Engineer: The site on the bacterial transcriptional repressor NrdR mixes a hydrophobic patch with many lysines and arginines. How does a nanobody cover the greasy part while accommodating all that positive charge?

The target sequence: MGGACEYEFELKNMRCPYCGNENSTVLESRSTGDSGEVRRRRECLKCKKRFTTYEKVGNIDLKVEKRSGELEEFSRDKLERGIQKACWKRGISEEEIESVVDEIEMKLLNRKSTTVKSTDIGKLVLTRLRKIDGVAYLRFASVYLDVDNLRDFKAVMEELEIKKAN

The starting nanobody: QVKLEESGGGLVQAGGSLRLSCAASGSISSINVMGWFRQAPGKEREFVADIRPRSGRTYYADSVKGRFTIYRDNYKNTVYLQMNSLKPEDTAVYYCNAYEFFDFSEYWGQGTQVTVSS

Analyst: It reaches in mainly with CDR3, setting aromatic rings against the target's helices and acidic side chains beside its arginines, while CDR2 lies near the target's Trp88 and Lys89. Every structure and outcome here comes from computation, not measurement. Numbering is sequential along each chain, with no antibody scheme. Edited residues belong to the binder, and the partners they touch belong to the target.

Engineer: With the starting design as the reference, what about phenylalanine in place of Tyr99 and tyrosine in place of Phe104?

Analyst: In CDR3, Tyr99 hydrogen-bonds to the Lys78 backbone and rests against Gly82 and Lys85. Phe104 sits in a pocket that includes Leu79, Ile121, Val125 and Phe140. Predicted binding is sharply reduced, and no reliable pose emerges. Burying a hydroxyl in that greasy pocket could be costly, but this mutant cannot separate the two edits.

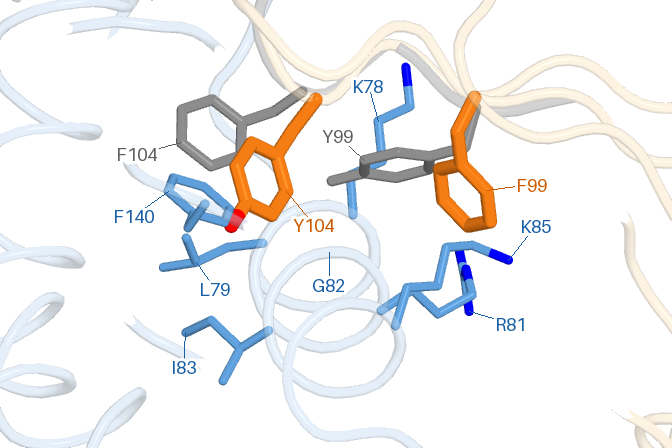
Tyr104 and Phe99 overlaid on the reference pose near the target's Lys78, Leu79 and Phe140, with old side chains gray, new ones orange and target residues blue. Throughout, dashed lines are the polar contacts of just the one model drawn; the description keeps to bonds found in a majority of the models.

Engineer: And lysine in place of Arg54, with histidine in place of Phe101?

Analyst: Arg54, in CDR2, has no lasting partner. Phe101, in CDR3, lies against Gly82, Lys85, Phe140 and Val143. This mutant's predicted binding is greatly reduced, with no dependable pose. I suspect the smaller, more polar histidine, since that position touches the target, though either edit could contribute.

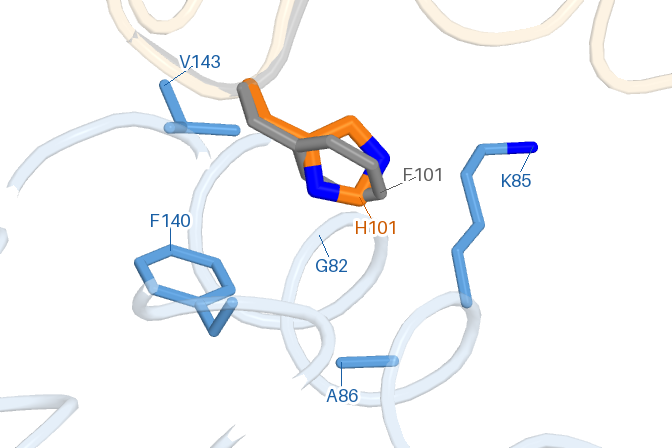
Histidine in place of Phe101, overlaid on the reference pose beside the target's Lys85, Phe140 and Val143.

Engineer: What does glutamine in place of Phe102 do?

Analyst: This CDR3 ring touches Arg67, Thr119 and Tyr144, and its backbone bonds to Ser118. Predicted binding is essentially unchanged, so the reference stays. Glutamine touches Arg67 and hydrogen-bonds to the Val143 backbone, while the binder's Glu100 loses its salt bridge to Arg67. Gains and losses may cancel, and the ring looks dispensable.

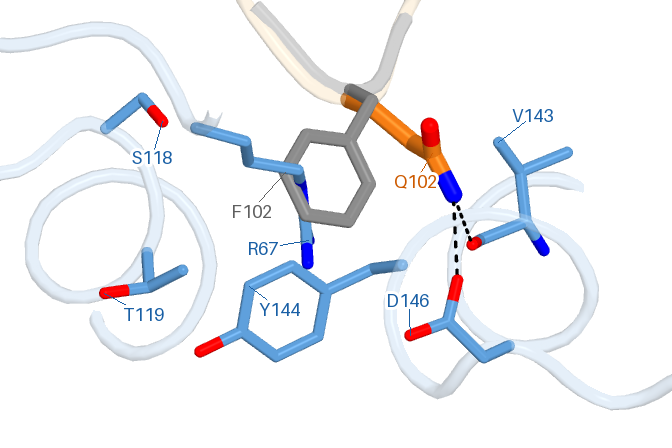
Glutamine in place of Phe102, with the target's Arg67, Val143 and Tyr144.

Engineer: How does tyrosine in place of Arg52 fare?

Analyst: Arg52 reaches from CDR2 to hydrogen-bond with the Lys85 backbone. The edit leaves predicted binding heavily reduced and the pose uncertain. A rigid ring probably cannot reproduce the bond made by the long, flexible arginine.

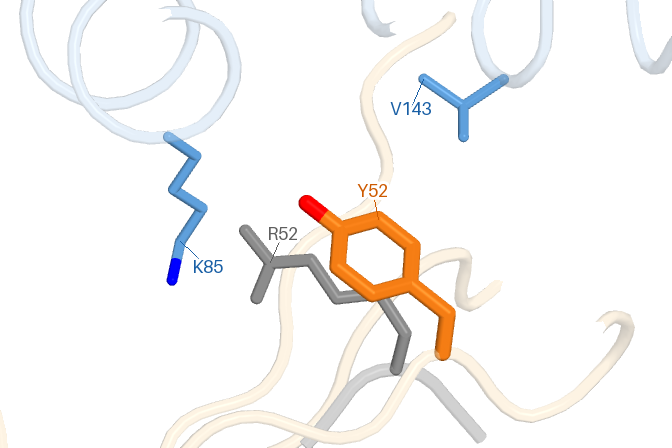
Tyrosine in place of Arg52, near the target's Lys85 and Val143.

Engineer: Suppose it is glycine in place of Arg52, plus histidine in place of Asp103?

Analyst: Arg52 has that same backbone bond. Asp103, in CDR3, forms a salt bridge with Arg67 and hydrogen-bonds to its backbone and to Ser118. Predicted binding is reduced by a wide margin, with no convincing pose. Both edits remove polar anchors, so either could be responsible.

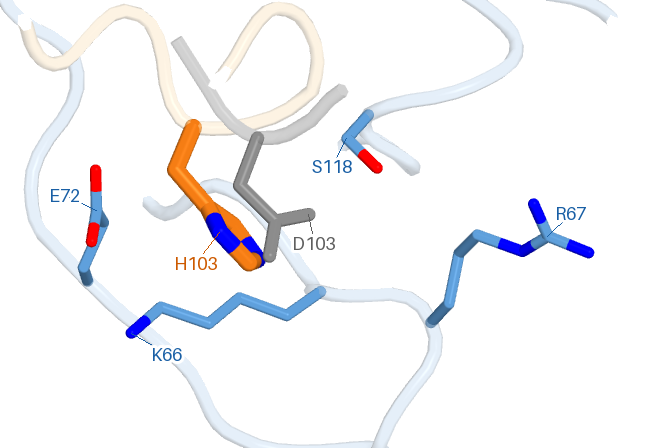
Histidine in place of Asp103, with the target's Lys66, Arg67 and Ser118.

Engineer: What about lysine in place of Arg54 with tryptophan in place of Phe104?

Analyst: Arg54 lacks a steady contact, and Phe104 occupies the hydrophobic pocket. Predicted binding is improved, and this mutant becomes the reference. Trp104 keeps the pocket contacts, adds Gly82 and Tyr144, and hydrogen-bonds to the Ser118 backbone. Lys54 still has no regular partner. Fuller packing by the larger ring is the likely explanation, although the edits are not separated.

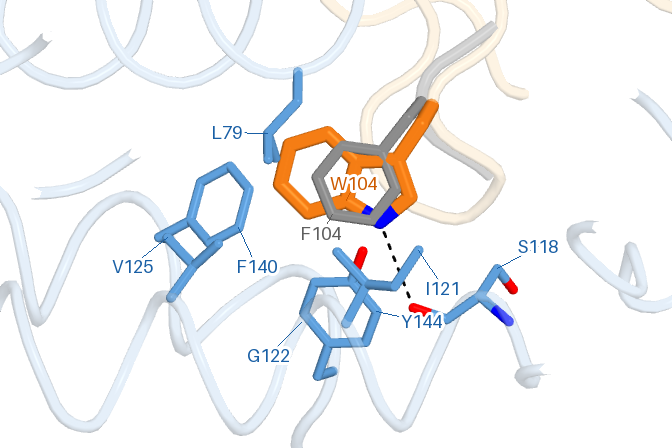
Tryptophan in place of Phe104, among the target's Leu79, Ile121, Val125 and Phe140.

Engineer: How about threonine in place of Asp50 and leucine in place of Glu106?

Analyst: Each acid makes a salt bridge in the reference, Asp50 from CDR2 to Lys85 and Glu106 from CDR3 to Arg81. The result is strongly reduced predicted binding, without a settled pose. Removing two countercharges from so basic a surface is a plausible cause, with their shares unknown.

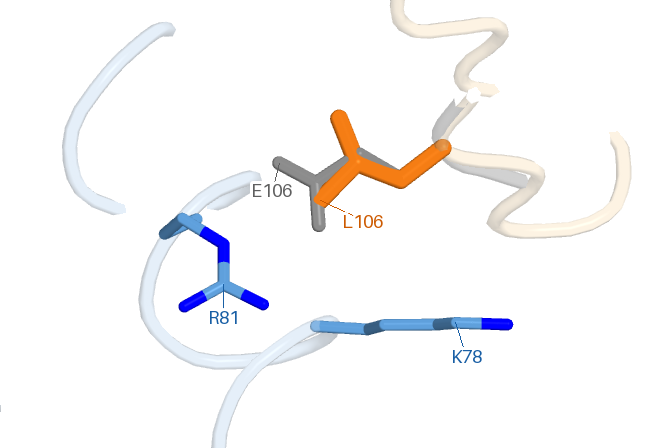
Leucine in place of Glu106, overlaid on the reference pose by the target's Lys78 and Arg81.

Engineer: And histidine in place of Phe101 by itself?

Analyst: Phe101 still covers Gly82, Lys85, Phe140 and Val143. Predicted binding is severely reduced, and no trustworthy pose appears. This isolates histidine as sufficient for the loss, probably because a small polar ring covers the nonpolar surface poorly.

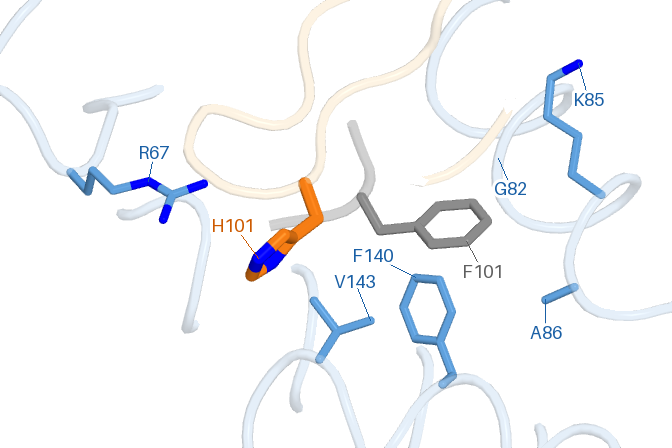
Histidine in place of Phe101, overlaid on the reference pose near the target's Gly82, Ala86 and Phe140.

Engineer: What happens with glutamate in place of Arg57?

Analyst: Arg57, in CDR2, sits close to another positive charge, the target's Arg139. With this single edit, predicted binding is improved, and the reference now carries it. Glu57 forms salt bridges with Lys89 and Arg139, apparently turning repulsion into attraction. The binder's Thr58 also gains a backbone bond to Lys89, and its framework Phe37 meets Arg81.

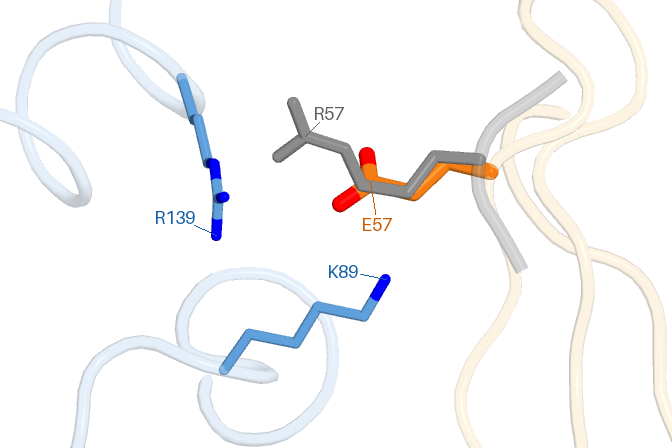
Glutamate in place of Arg57, with the target's Lys89 and Arg139.

Engineer: What of phenylalanine in place of Tyr99 together with glutamine in place of Phe102?

Analyst: Tyr99 bonds to the Lys78 backbone and touches Arg81, Gly82 and Lys85. Phe102 contacts Arg67, Thr119 and Tyr144. The pair gives improved predicted binding, and both edits join the reference. Phe99 stays against Lys78, Gly82 and Lys85, while Gln102 bonds to the Tyr144 backbone. The binder's Trp104 trades its Ser118 contacts for backbone bonds to Lys66 and Lys78, so the loop may seat better, though neither edit earns the credit alone. Tolerance of Phe99 here also points toward Tyr104 as the trouble in the first mutant.

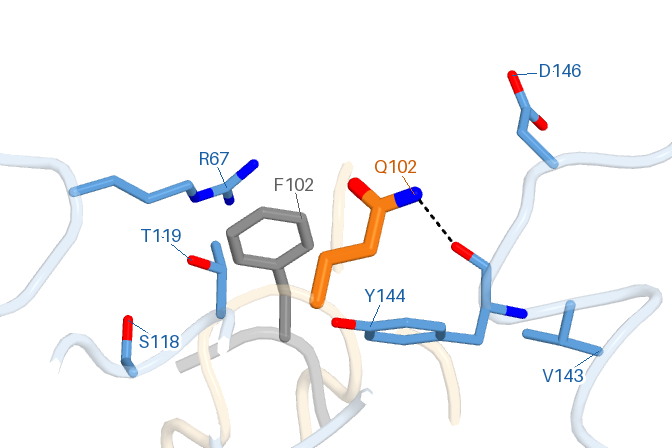
Glutamine in place of Phe102, near the target's Ser118, Val143 and Tyr144.

Engineer: Then tyrosine in place of Phe99 and phenylalanine in place of Trp104, both starting residues?

Analyst: Phe99 rests on the helix bearing Lys78, and Trp104 fills the pocket, now reaching Ile83 too. Predicted binding is reduced. Tyr99 bonds to the backbone of Lys78 and Gly82, but Phe104 lacks tryptophan's hydrogen bonds and its Ile83 contact, and the binder's Gln102 leaves Tyr144. That fits a preference for the larger ring without proving it.

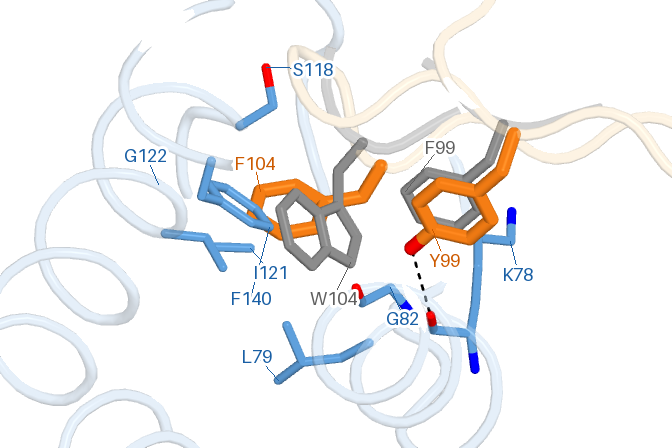
Phenylalanine in place of Trp104 and tyrosine in place of Phe99, with the target's Lys78, Leu79 and Phe140.

Engineer: What about tyrosine in place of both Asn32 and Asn97?

Analyst: Asn32, in CDR1, touches Val143, and Asn97, in CDR3, hydrogen-bonds to Lys85. For this mutant, predicted binding is drastically reduced and the pose is unresolved. Two bulky rings may crowd spaces suited to small polar residues, but I cannot say which matters more.

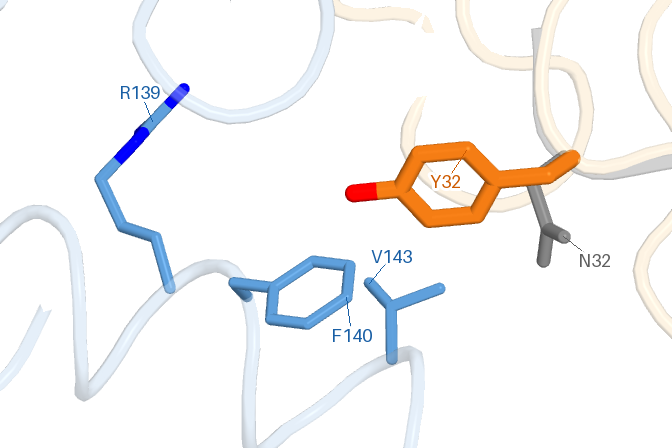
Tyrosine in place of Asn32, overlaid on the reference pose by the target's Arg139, Phe140 and Val143.

Engineer: And glutamate in place of Tyr59 with isoleucine in place of Phe101?

Analyst: Tyr59, in CDR2, lies against Trp88 and Lys89, and Phe101 covers Lys85, Ala86, Phe140 and Val143. Predicted binding is much reduced. Glu59 keeps only Trp88, Ile101 loses Lys85, and the binder's Glu57 parts from Arg139. Its Lys54 gains a salt bridge to Asp146, which seemingly cannot compensate for losing two aromatic surfaces.

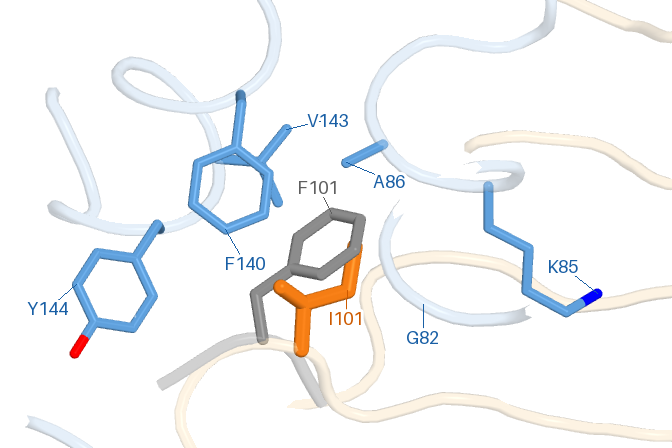
Isoleucine in place of Phe101, with the target's Ala86, Phe140 and Val143.

Engineer: What if glutamate in place of Tyr59 comes with lysine in place of Glu100?

Analyst: Tyr59 spans Trp88 and Lys89, while Glu100, in CDR3, pairs with Arg67. Here predicted binding is steeply reduced. Glu59 touches only Trp88, Lys100 finds no stable partner, and the binder's Glu57 loses both salt bridges. Lysine may be repelled by Arg67, and the lost ring may unsettle CDR2. Adding an acid is evidently no guarantee of a salt bridge.

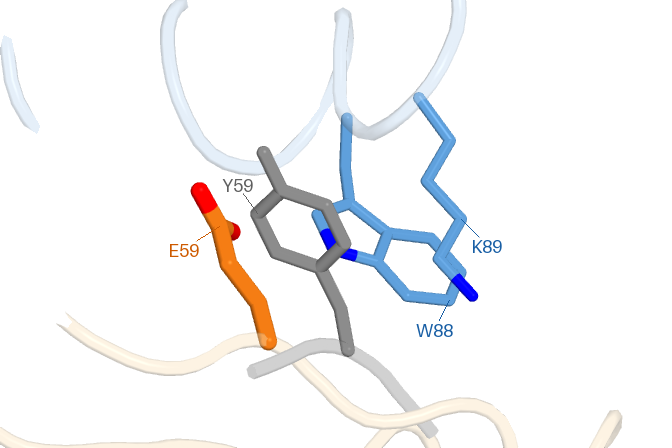
Glutamate in place of Tyr59, beside the target's Trp88 and Lys89.

Engineer: How do arginine in place of Ile51 and tryptophan in place of Phe101 compare?

Analyst: Ile51, in CDR2, only grazes Trp88, and Phe101 covers the patch around Phe140. Predicted binding comes out about unchanged, and neither edit is kept. Arg51 makes no persistent contact. Trp101 retains all of phenylalanine's partners and bonds to the Gly82 backbone, suggesting that another large aromatic fits here.

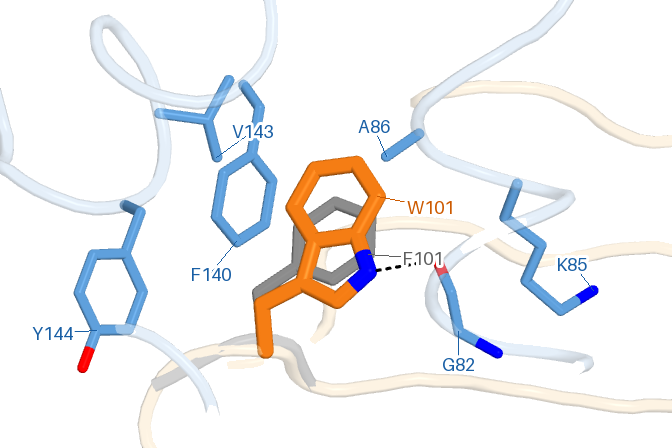
Tryptophan in place of Phe101, near the target's Gly82, Lys85 and Phe140.

Engineer: And lysine in place of Glu57 with methionine in place of Phe101?

Analyst: Glu57 bridges Lys89 and Arg139, and Phe101 has its usual patch. Predicted binding is reduced, and by a lot. Lys57 holds no partner, while Met101 touches Gly82, Phe140 and Val143 but loses Lys85 and Ala86. Returning positive charge to position 57 probably hurts, given the arginine comparison, so methionine's own cost is unclear.

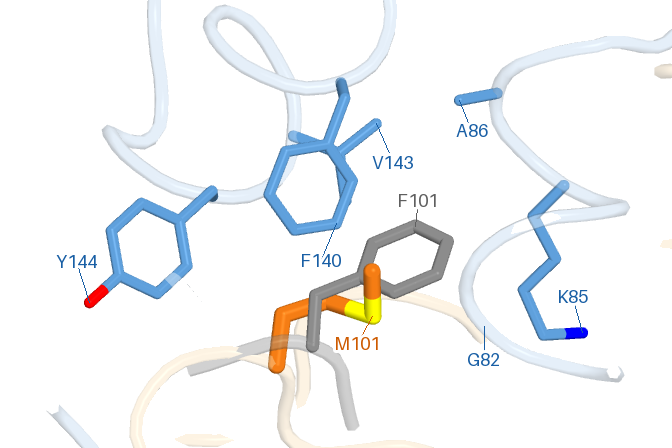
Methionine in place of Phe101, with the target's Gly82, Phe140 and Val143.

Engineer: What about glutamate in place of Asn32 and tryptophan in place of Gln102?

Analyst: Asn32 contacts Val143, and Gln102 rests on Tyr144 and bonds to its backbone. Together the edits leave predicted binding reduced. Glu32 only skims Val143. Trp102 lies against Arg67 and Val143, with a backbone bond to Arg67, and the binder's Phe101 picks up a backbone bond to Tyr144. These exchanges do not clearly explain the loss.

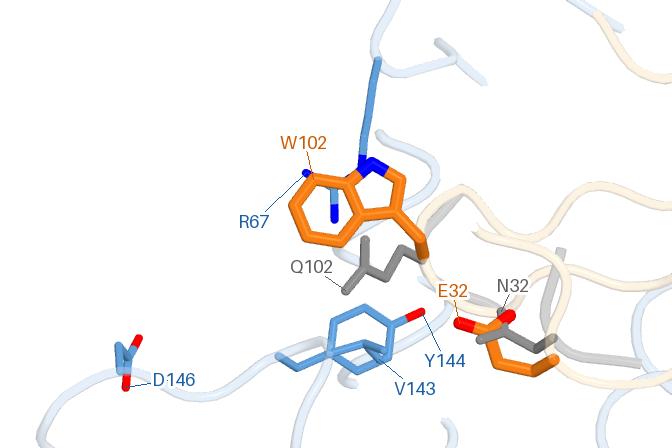
Tryptophan in place of Gln102 and glutamate in place of Asn32, near the target's Arg67, Val143 and Tyr144.

Engineer: And glutamine in place of Tyr59 with glycine in place of Asp103?

Analyst: Tyr59 contacts Trp88 and Lys89, and Asp103 hydrogen-bonds with Lys66, Arg67 and Ser118. This mutant shows reduced predicted binding. Gln59 keeps just Trp88, Gly103 has only a backbone bond to Ser118, and the binder's Glu57 loses Arg139. That bridge disappears in every mutant replacing Tyr59, suggesting the ring helps position CDR2, though each has a second edit.

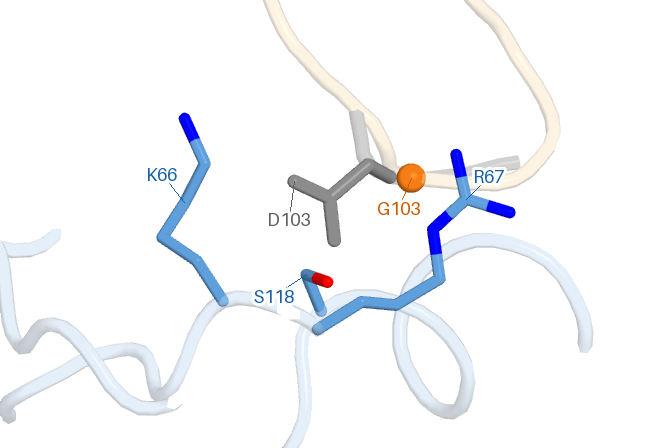
Glycine in place of Asp103, with the target's Lys66, Arg67 and Ser118.

Engineer: Which design is best overall?

Analyst: The reference carrying Lys54, Glu57, Phe99, Gln102 and Trp104. Its predicted binding is greatly improved over the start, and its modelled interface is confident.

Its sequence: QVKLEESGGGLVQAGGSLRLSCAASGSISSINVMGWFRQAPGKEREFVADIRPKSGETYYADSVKGRFTIYRDNYKNTVYLQMNSLKPEDTAVYYCNAFEFQDWSEYWGQGTQVTVSS

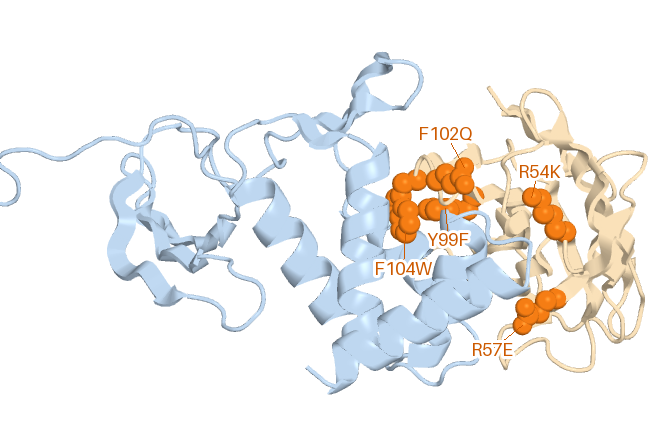
The whole final complex, with the target pale blue, the binder pale orange and side chains that differ from the start as orange spheres.

Engineer: So what does this target want from a binder?

Analyst: The predictions favor large aromatics at the centre of CDR3: tryptophan at 104, in the pocket formed by the target's Leu79, Ile121, Val125 and Phe140, and phenylalanine or tryptophan at 101. Beside them, Phe99 with Gln102 is the preferred pair. Around that core, they favor acids facing the target's positive charges, most clearly Glu57 against Lys89 and Arg139. The binder's Asp50, Glu100, Asp103 and Glu106 also look worth keeping, as do Tyr59 against the target's Trp88 and small polar residues at 32 and 97, though that evidence comes from paired edits. Arg52 is favored despite its charge, probably for its backbone bond. The choices to avoid are histidine at 101, tyrosine at 52, positive charge at 57 and, less certainly, tyrosine at 104 or lysine at 100.